User: How can a small helical binder cover a patch where exposed nonpolar strands run beside charged loops? The target is an inositol monophosphatase family protein from Synechococcus sp. UW140.

Target: MAIQTDQQLLEIAQAAANAGALALKKHWGKLEQVRCKGRPGDLVTEADLAAEAAVLEVLQQHTPEIGVLAEEAGRQGPGGALQWCVDPLDGTTNYAHGFPLFACSVGLLKNGQPHLGAIEAPALQQSYWGGIGLGA

Starting minibinder: SALGRRTMLAFPAGFFLFLYFYPVFRNGGKMTESDRRAILALIQELRDNGFSEAEVAAIVDSARDKGERYARIFRESQ

Modelled complex:
Amino acid sequence: MAIQTDQQLLEIAQAAANAGALALKKHWGKLEQVRCKGRPGDLVTEADLAAEAAVLEVLQQHTPEIGVLAEEAGRQGPGGALQWCVDPLDGTTNYAHGFPLFACSVGLLKNGQPHLGAIEAPALQQSYWGGIGLGA
Amino acid sequence: SALGRRTMLAFPAGFFLFLYFYPVFRNGGKMTESDRRAILALIQELRDNGFSEAEVAAIVDSARDKGERYARIFRESQ
């Protein structure tokens, strides 16, 4: 079969979310260093784009046959029953103000319905992953 | 631990609410009964874990707005 199993797809979502979260954490340290200068918005945008690119790279490497929807990149790849939805930075206000409540999230829709997803909150060292029929 | 539980619940609940809302806006606002029940269950889980009505409303509103935004991106990206 050319199509990955749900467990394989979940592991890919986790890897993608982790890649995005690492980019967020790296840029969060840079933002901390310059926050007192009063112009964090450009660095938050840079972090958001870096996380998105990191997520897309993993998804393209492992599932080039599955389309992706992301805020900046838009709709990428082929159409079909499966679609990745990427939210590279949830909690932008917290991120900009140095509060650790932010995450990178990657979800998979199947036939227009939520199927599975993975979420990494790197500053809190917390992970969530699961889907319909896959457990928590 | 209560802070950790709320943090773990807020991100997945908000994200899955967004994943339910996005196809609704993509499909012209037509929500199935199954979608409605899933959304209400996520909202109830937030309430059961100590989120105030104001906090729940903020999470739902944010998820709905994001769903609408992603539906717009989908249409415009072609």
């Amino acid at each position: 079969m050319a199509i990955q199993t749900d467990q394989q797809l979940l592991e890919i979502a986790q890897a993608a979310a982790n890649a995005g979260a690492l980019a967020l954490k790296k840029h969060w340290g840079k933002l901390e260093q310059v926050r007192c200068k009063g112009r964090p918005g450009d660095l938050v945008t840079e972090a958001d784009l870096a996380a998105e690119a990191a997520v897309l790279e993993v998804l393209q490497q492992h599932t080039p046959e599955i389309g992706v929807l992301a805020e900046e990149a838009g709709r990428q790849g082929p159409g079909g029953a499966l679609q990745w939805c990427v939210d590279p930075l949830d909690g932008t206000t917290n991120y900009a103000h140095g509060f650790p409540l932010f995450a990178c999230s990657v979800g998979l829709l199947k036939n227009g319905q939520p199927h599975l997803g993975a979420i990494e909150a790197p500053a809190l060292q917390q992970s969530y992953w699961g889907g319909i029929g896959l457990g928590a | 631990s209560a802070l950790g539980r709320r943090t773990m619940l807020a991100f997945p609940a908000g994200f899955f609410l967004f994943l339910y809302f996005y196809p609704v806006f993509r499909n012209g606002g037509k929500m199935t009964e199954s979608d409605r029940r899933a959304i209400l269950a996520l909202i109830q889980e937030l309430r059961d874990n100590g989120f105030s009505e104001a906090e729940v409303a903020a999470i739902v509103d944010s998820a709905r707005d994001k769903g609408e935004r992603y539906a717009r991106i989908f249409r415009e990206s072609q």

Reply: It has to bury nonpolar surface without stranding polar groups away from water. Here, binder helix 1 lies across the strands, while helix 3 meets the loop spanning target Leu69 to Arg75. All structures and outcomes are computed, with no experiment to confirm them. Each step mutates the incumbent, the best binder so far; the residues a binder position touches are always the target's.

User: What comes of tyrosine 70 to glutamate with phenylalanine 74 to methionine? Tyr70 rests on Leu69, Ala70 and Glu71 and hydrogen-bonds to the Val86 backbone; Phe74 touches Leu69 and Arg75.

Reply: Predicted binding is much weaker. The binder cannot be placed reliably, so contacts offer no explanation.

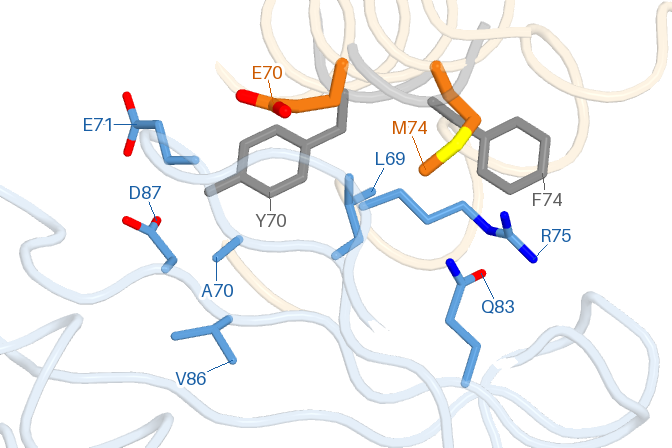
Tyrosine 70 to glutamate and phenylalanine 74 to methionine, old side chains gray and new orange, with target residues including Leu69, Glu71 and Arg75 in blue. Only one of the repeated predictions is pictured each time, with dashes for its possible hydrogen bonds; the description keeps to bonds found in a majority of the models.

User: And proline 23 to tyrosine with aspartate 35 to phenylalanine? Pro23 touches Gly112, and Asp35, on helix 2, hydrogen-bonds to Gln113.

Reply: Predicted binding is about the same, so the start remains the incumbent. Each ring meets its predecessor's partner, without the hydrogen bond, suggesting that extra bulk finds little to bury here.

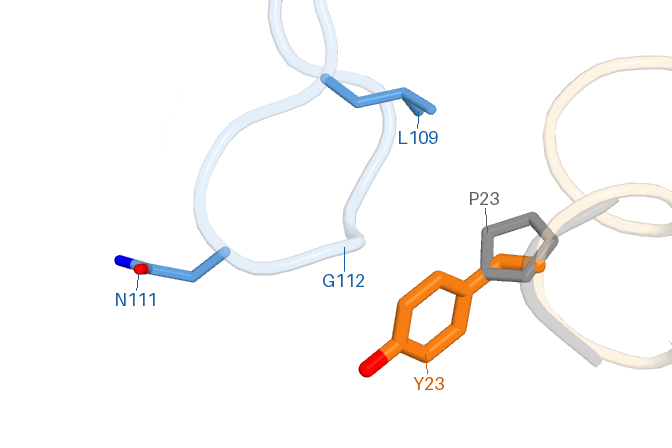
Proline 23 to tyrosine, near target Leu109 and Gly112.

User: Take proline 12 to glutamate, phenylalanine 15 to histidine and tyrosine 70 to histidine. Pro12 touches Ile119 and Tyr128, Phe15 covers Ser105 through Gly107 and Ile119, and Tyr70 links the loop to Val86.

Reply: This is expected to be a much weaker binder. Glu12 keeps both partners and His15 hydrogen-bonds to the Gly107 backbone, but His70 loses Ala70 and Val86. Burying polar groups beside Ile119 may be costly, though no mutation is isolated.

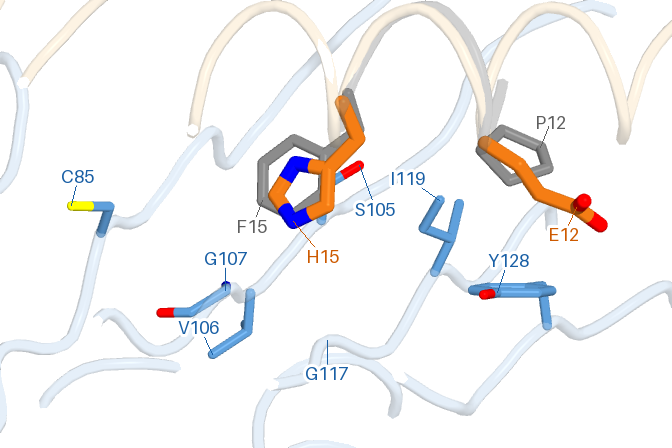
Phenylalanine 15 to histidine and proline 12 to glutamate, with target Gly107, Ile119 and Tyr128.

User: What about tyrosine 22 to histidine, isoleucine 73 to aspartate and serine 77 to aspartate? Tyr22 meets Leu69, Gln83, Cys85 and Leu109; Ile73 meets Leu69, Glu71 and Gly74; Ser77 hydrogen-bonds to the Arg75 backbone.

Reply: The step leaves predicted binding far weaker. No dependable arrangement emerges, so repulsion from target Glu71 is only a guess.

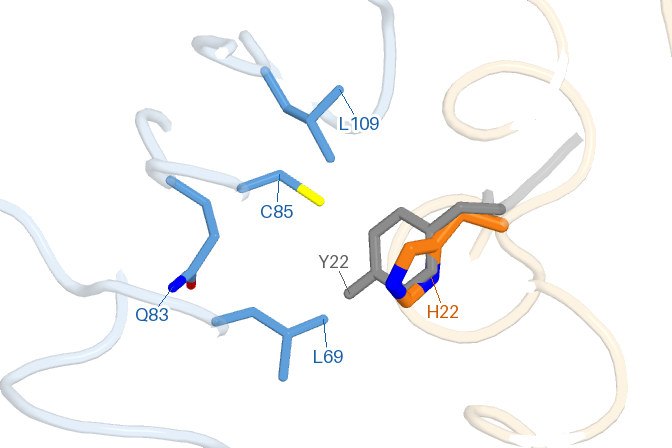
Tyrosine 22 to histidine, with target Leu69, Gln83 and Leu109.

User: Consider phenylalanine 16 to tryptophan, proline 23 to alanine and phenylalanine 74 to glutamate. Phe16 touches Pro114, Pro23 touches Gly112, and Phe74 touches Leu69 and Arg75.

Reply: The design is expected to be a stronger binder, and all three mutations enter the incumbent. Trp16 reaches Leu116 as well as Pro114, Ala23 only grazes the target, and Glu74 retains Leu69. The larger ring plausibly buries more nonpolar surface, but its contribution cannot be separated from the others.

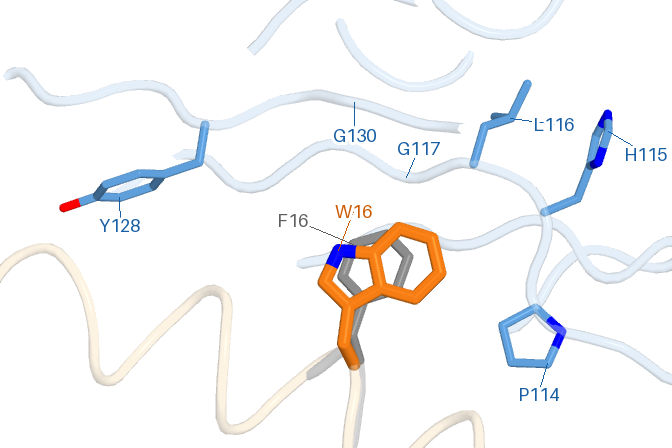
Phenylalanine 16 to tryptophan, beside target Pro114 and Leu116.

User: How do phenylalanine 11 to leucine and lysine 66 to alanine fare? Phe11 sits among Asp90, Leu101, Phe102, Ala103, Ala121 and Tyr128; Lys66 forms a salt bridge with Asp87.

Reply: Predicted binding hardly moves, and neither is kept. Leu11 holds Leu101, Ala103 and Tyr128, while Ala66 has no lasting partner. The bridge seems dispensable, perhaps because water competes for both charges.

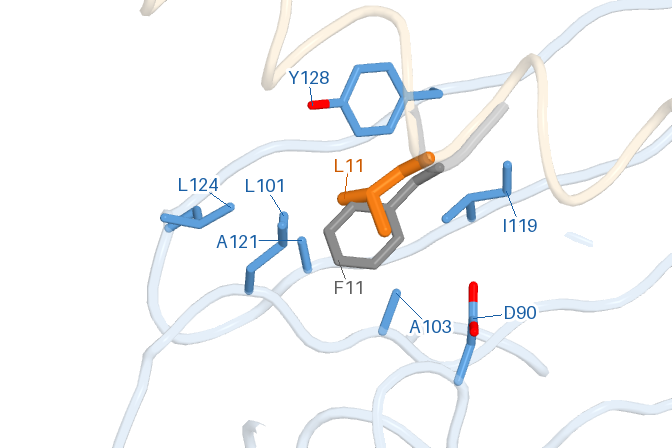
Phenylalanine 11 to leucine, among target Leu101, Ala103 and Tyr128.

User: And tyrosine 22 to leucine with arginine 69 to asparagine? Tyr22 now touches Leu69 and Leu109 and hydrogen-bonds to Gln83; Arg69 pairs with Glu71.

Reply: This is expected to be a comparable binder, so the incumbent stays. Leu22 keeps Leu69, and Asn69 loses the salt bridge. Binder Arg26 and Glu74 gain hydrogen bonds to Gln83, which may compensate.

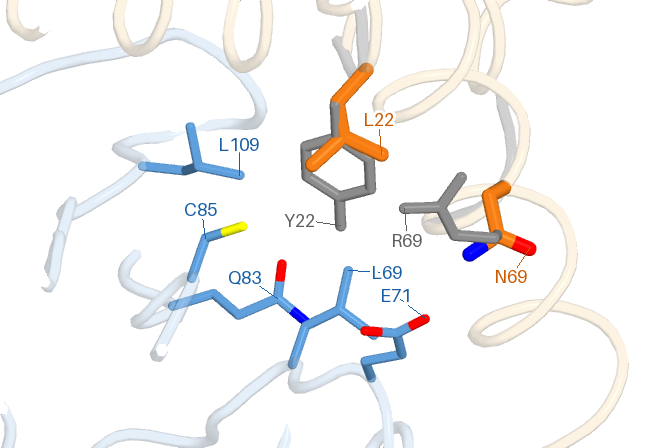
Tyrosine 22 to leucine and arginine 69 to asparagine, with target Leu69, Glu71 and Gln83.

User: What follows from tyrosine 20 to methionine, tyrosine 22 to methionine and serine 77 to leucine? Tyr20 lies on Pro114, Tyr22 bonds to Gln83, and Ser77 to the Arg75 backbone.

Reply: Predicted binding is weaker. Met20 scarcely reaches Pro114, Met22 meets Cys85 and Leu109, and Leu77 shifts to Gly74. Losing the ring against proline, or the original hydrogen bonds, could account for it.

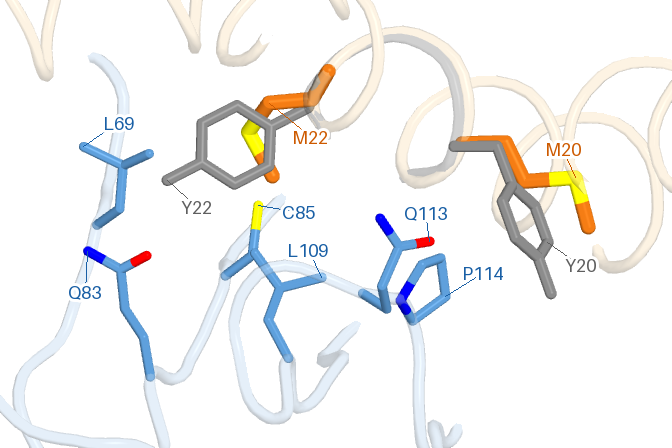
Tyrosines 20 and 22 to methionine, near target Cys85, Leu109 and Pro114.

User: Suppose the mutations are tyrosine 20 to arginine, tyrosine 22 to aspartate and lysine 66 to alanine, whose old partners include Pro114, Leu109 and Asp87, respectively.

Reply: A much weaker binder is expected. Arg20 keeps Pro114 and hydrogen-bonds to Gln113, Asp22 only brushes Leu109, and Ala66 disengages. Since Ala66 is tolerated in an earlier combination, suspicion falls on the tyrosine replacements, particularly a carboxylate facing leucines.

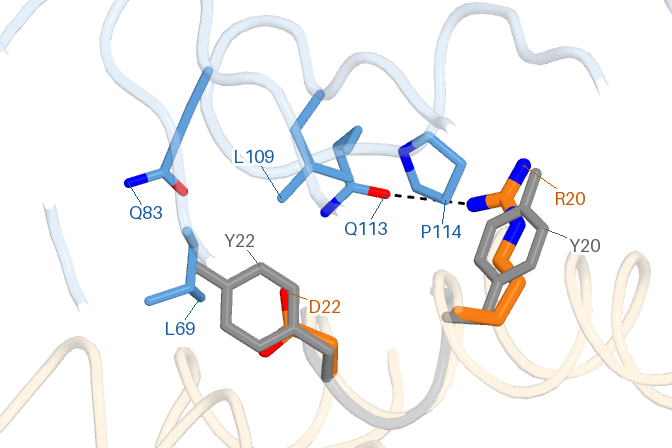
Tyrosine 20 to arginine and tyrosine 22 to aspartate, with target Leu109, Gln113 and Pro114.

User: What of phenylalanine 15 to valine and leucine 19 to lysine? Phe15 covers Ser105 through Gly107 and Ile119; Leu19 touches Cys85 and Pro114.

Reply: Together they make predicted binding far weaker. Val15 reaches only Ile119, while Lys19 moves to Gly107 and hydrogen-bonds to Ser105. Small target residues leave a hollow that a ring can fill, and this pair probably puts a charge there instead.

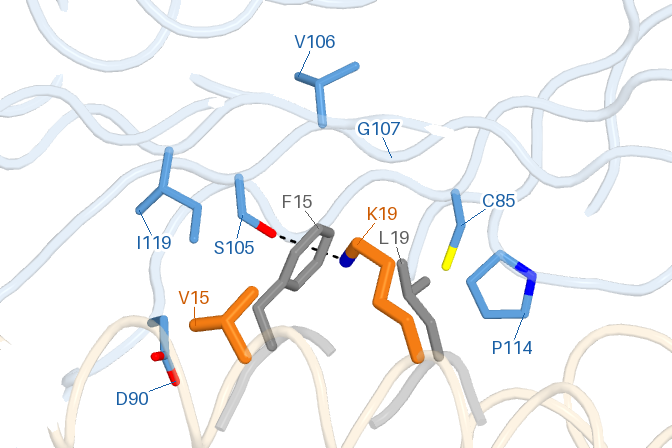
Phenylalanine 15 to valine and leucine 19 to lysine, with target Ser105, Gly107 and Ile119.

User: How about methionine 8 to phenylalanine, phenylalanine 11 to isoleucine and arginine 69 to lysine? Met8 contacts Tyr128, Phe11 occupies the patch around Leu101, and Arg69 pairs with Glu71.

Reply: Predicted binding is essentially unchanged, and none carries forward. Phe8 touches Gln126 and Tyr128, Ile11 keeps Leu101 and Tyr128, and Lys69 preserves the salt bridge. Retaining each position's chemical character may be enough.

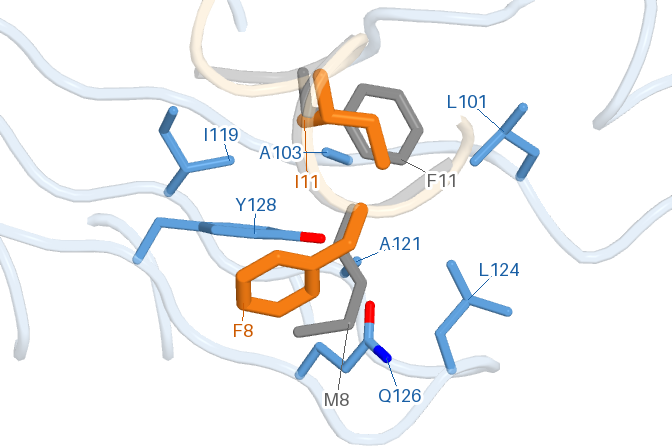
Phenylalanine 11 to isoleucine and methionine 8 to phenylalanine, with target Leu101, Gln126 and Tyr128.

User: And tyrosine 20 to valine with arginine 26 to glutamine? Tyr20 rests on Pro114, while Arg26 skims Gln83, Leu109 and Gly112.

Reply: That is expected to be a weaker binder. Val20 hardly reaches Pro114, and Gln26 has no consistent partner. As with methionine, poorer coverage of the proline is a plausible cause, though unisolated.

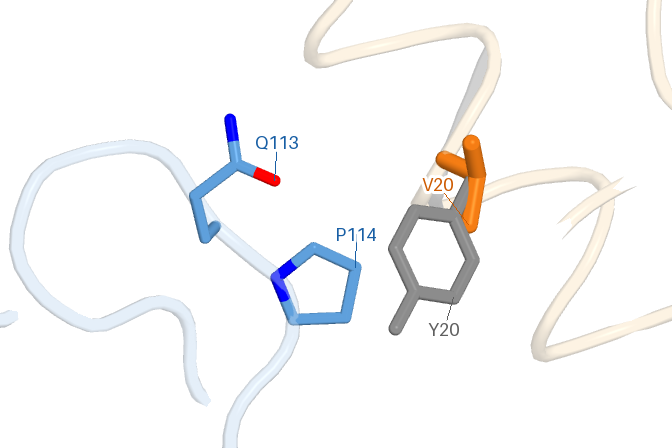
Tyrosine 20 to valine, beside target Gln113 and Pro114.

User: What happens with tyrosine 20 to phenylalanine and tyrosine 70 to glutamate? Tyr20 touches Pro114; Tyr70 spans Leu69 through Glu71, Cys85 and Val86.

Reply: Predicted binding becomes much weaker. Phe20 still covers Pro114, but Glu70 gives up the ring's contacts and sits near Glu71. Lost packing and like-charge repulsion are the likely causes, consistent with the earlier glutamate here.

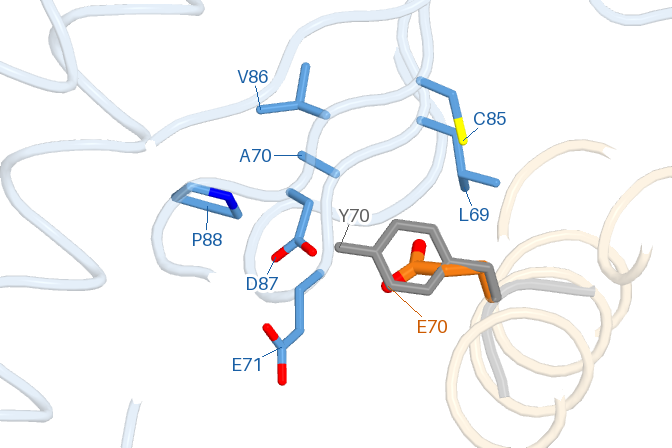
Tyrosine 70 to glutamate, with target Glu71, Cys85 and Val86.

User: Take proline 12 to isoleucine and aspartate 35 to asparagine. Pro12 touches Ile119 and Tyr128; Asp35 now only grazes Gln113.

Reply: Predicted binding is stronger, and both join the incumbent. Ile12 keeps the same partners and Asn35 hydrogen-bonds to Gln113. Binder Thr7 gains Leu124, and binder Met8 gains Ile119 and Ser127. Replacing proline restores a backbone NH and may help helix 1 settle, although either mutation could be responsible.

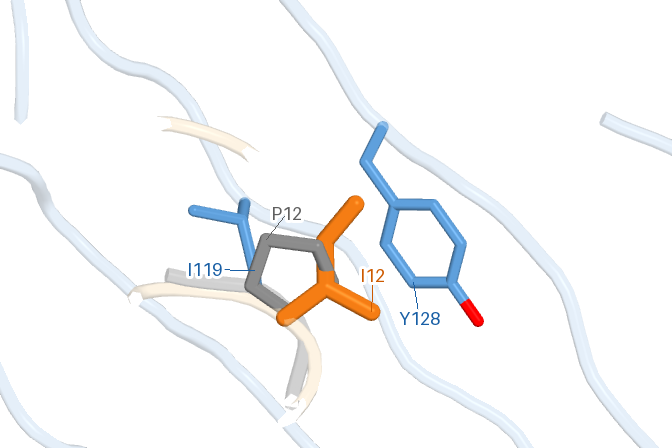
Proline 12 to isoleucine, beside target Ile119 and Tyr128.

User: What about methionine 8 to lysine, arginine 26 to aspartate and tyrosine 70 to histidine? Met8 covers Ile119 and Gln126 through Tyr128, Arg26 skims Gln83 and Gly112, and Tyr70 links the loop to Val86.

Reply: The result is expected to be a far weaker binder. Lys8 keeps only Tyr128, Asp26 makes no stable contact, and His70 retains the Val86 hydrogen bond with less packing. Binder Thr7 and Ile12 also lose contacts, so both helices may fit less snugly.

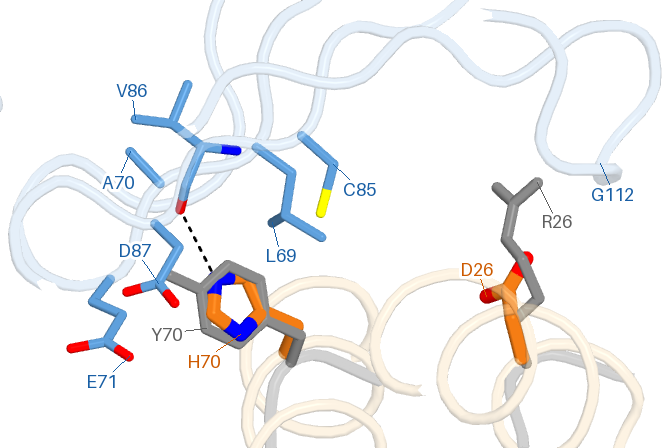
Tyrosine 70 to histidine and arginine 26 to aspartate, with target Glu71, Val86 and Gly112.

User: And leucine 19 to valine with glutamate 74 to aspartate? Leu19 touches Cys85 and Pro114; Glu74 touches Leu69.

Reply: Weaker binding is predicted. Val19 trades Cys85 for Leu109, and Asp74 adds a salt bridge to Arg75, which binder Arg26 also approaches. That repulsion, or the lower helix propensity of both replacements, may outweigh the bridge.

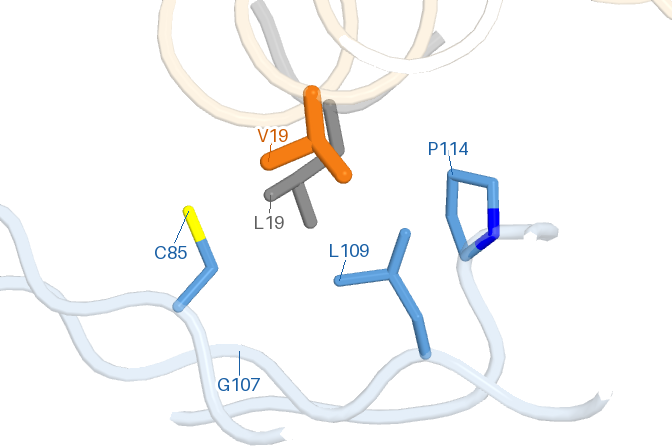
Leucine 19 to valine, among target Cys85, Leu109 and Pro114.

User: Consider isoleucine 12 to valine and leucine 19 to phenylalanine. Ile12 meets Ile119 and Tyr128; Leu19 meets Cys85 and Pro114.

Reply: This pair is expected to give a weaker binder. Val12 keeps its partners and Phe19 adds Gly107 through Leu109, so the contacts do not explain the decline. The ring may crowd the site.

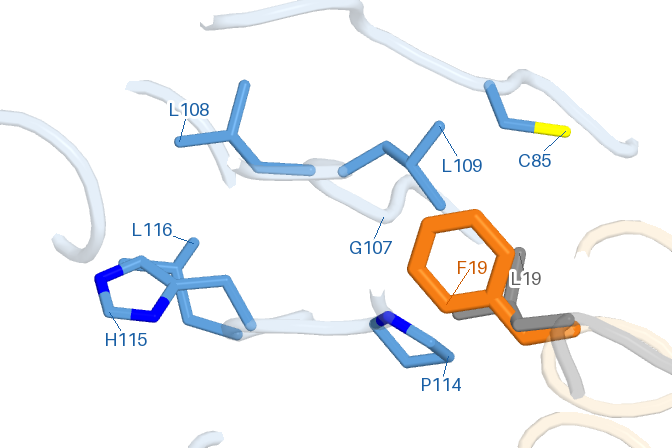
Leucine 19 to phenylalanine, with target Cys85, Gly107 and Leu109.

User: How do isoleucine 12 to valine, tryptophan 16 to phenylalanine and tyrosine 70 to phenylalanine fare? Ile12 meets Ile119 and Tyr128; Trp16 covers Pro114 through Leu116 and Gly131 and hydrogen-bonds to Tyr128; Tyr70 bonds to Val86.

Reply: Predicted binding stays about level, and the incumbent stands. Val12 keeps Tyr128, Phe16 touches Leu116 and Tyr128, and Phe70 preserves most packing without the hydrogen bond. The ring at 70 thus seems more important than its hydroxyl. Tolerance of Val12 also points toward Phe19 in the preceding loss.

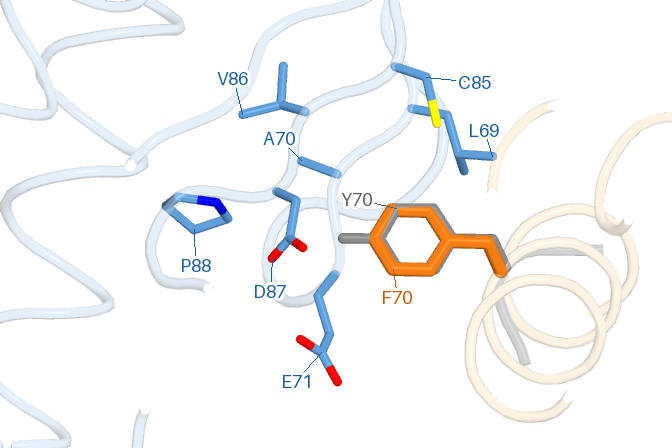
Tyrosine 70 to phenylalanine, with target Leu69, Glu71 and Val86.

User: Which design comes out best, and what does this target want?

Reply: The best combines proline 12 to isoleucine, phenylalanine 16 to tryptophan, proline 23 to alanine, aspartate 35 to asparagine and phenylalanine 74 to glutamate. Its interface is confidently modelled, and it is expected to be a much stronger binder than the start.

Final sequence: SALGRRTMLAFIAGFWLFLYFYAVFRNGGKMTESNRRAILALIQELRDNGFSEAEVAAIVDSARDKGERYARIERESQ

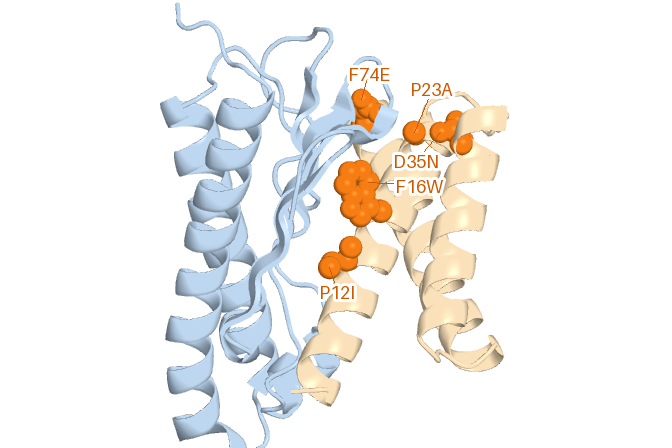
The final complex, target pale blue and binder pale orange, with side chains that differ from the start as orange spheres.

The predictions favor a nonpolar face on binder helix 1: Phe15 over the target's Ser105 to Gly107 stretch, leucine at 19 against Cys85, an aromatic at 16 near Leu116, and a ring at 20 on Pro114. Binder positions 8, 11, 12 and 22 suit hydrophobic side chains, with some freedom of shape. On helix 3, they favor tyrosine or phenylalanine at 70, between target Leu69 and Val86. The rim can stay polar, as with binder Asn35 and Glu74, and the salt bridges from binder positions 66 and 69 each appear dispensable.

Because the mutations come in groups, these preferences are inferences. The predictions disfavor charges on the strand-facing surface, smaller side chains at 15 or 20, valine or phenylalanine at 19, and histidine or glutamate at 70, next to the target's acidic Glu71.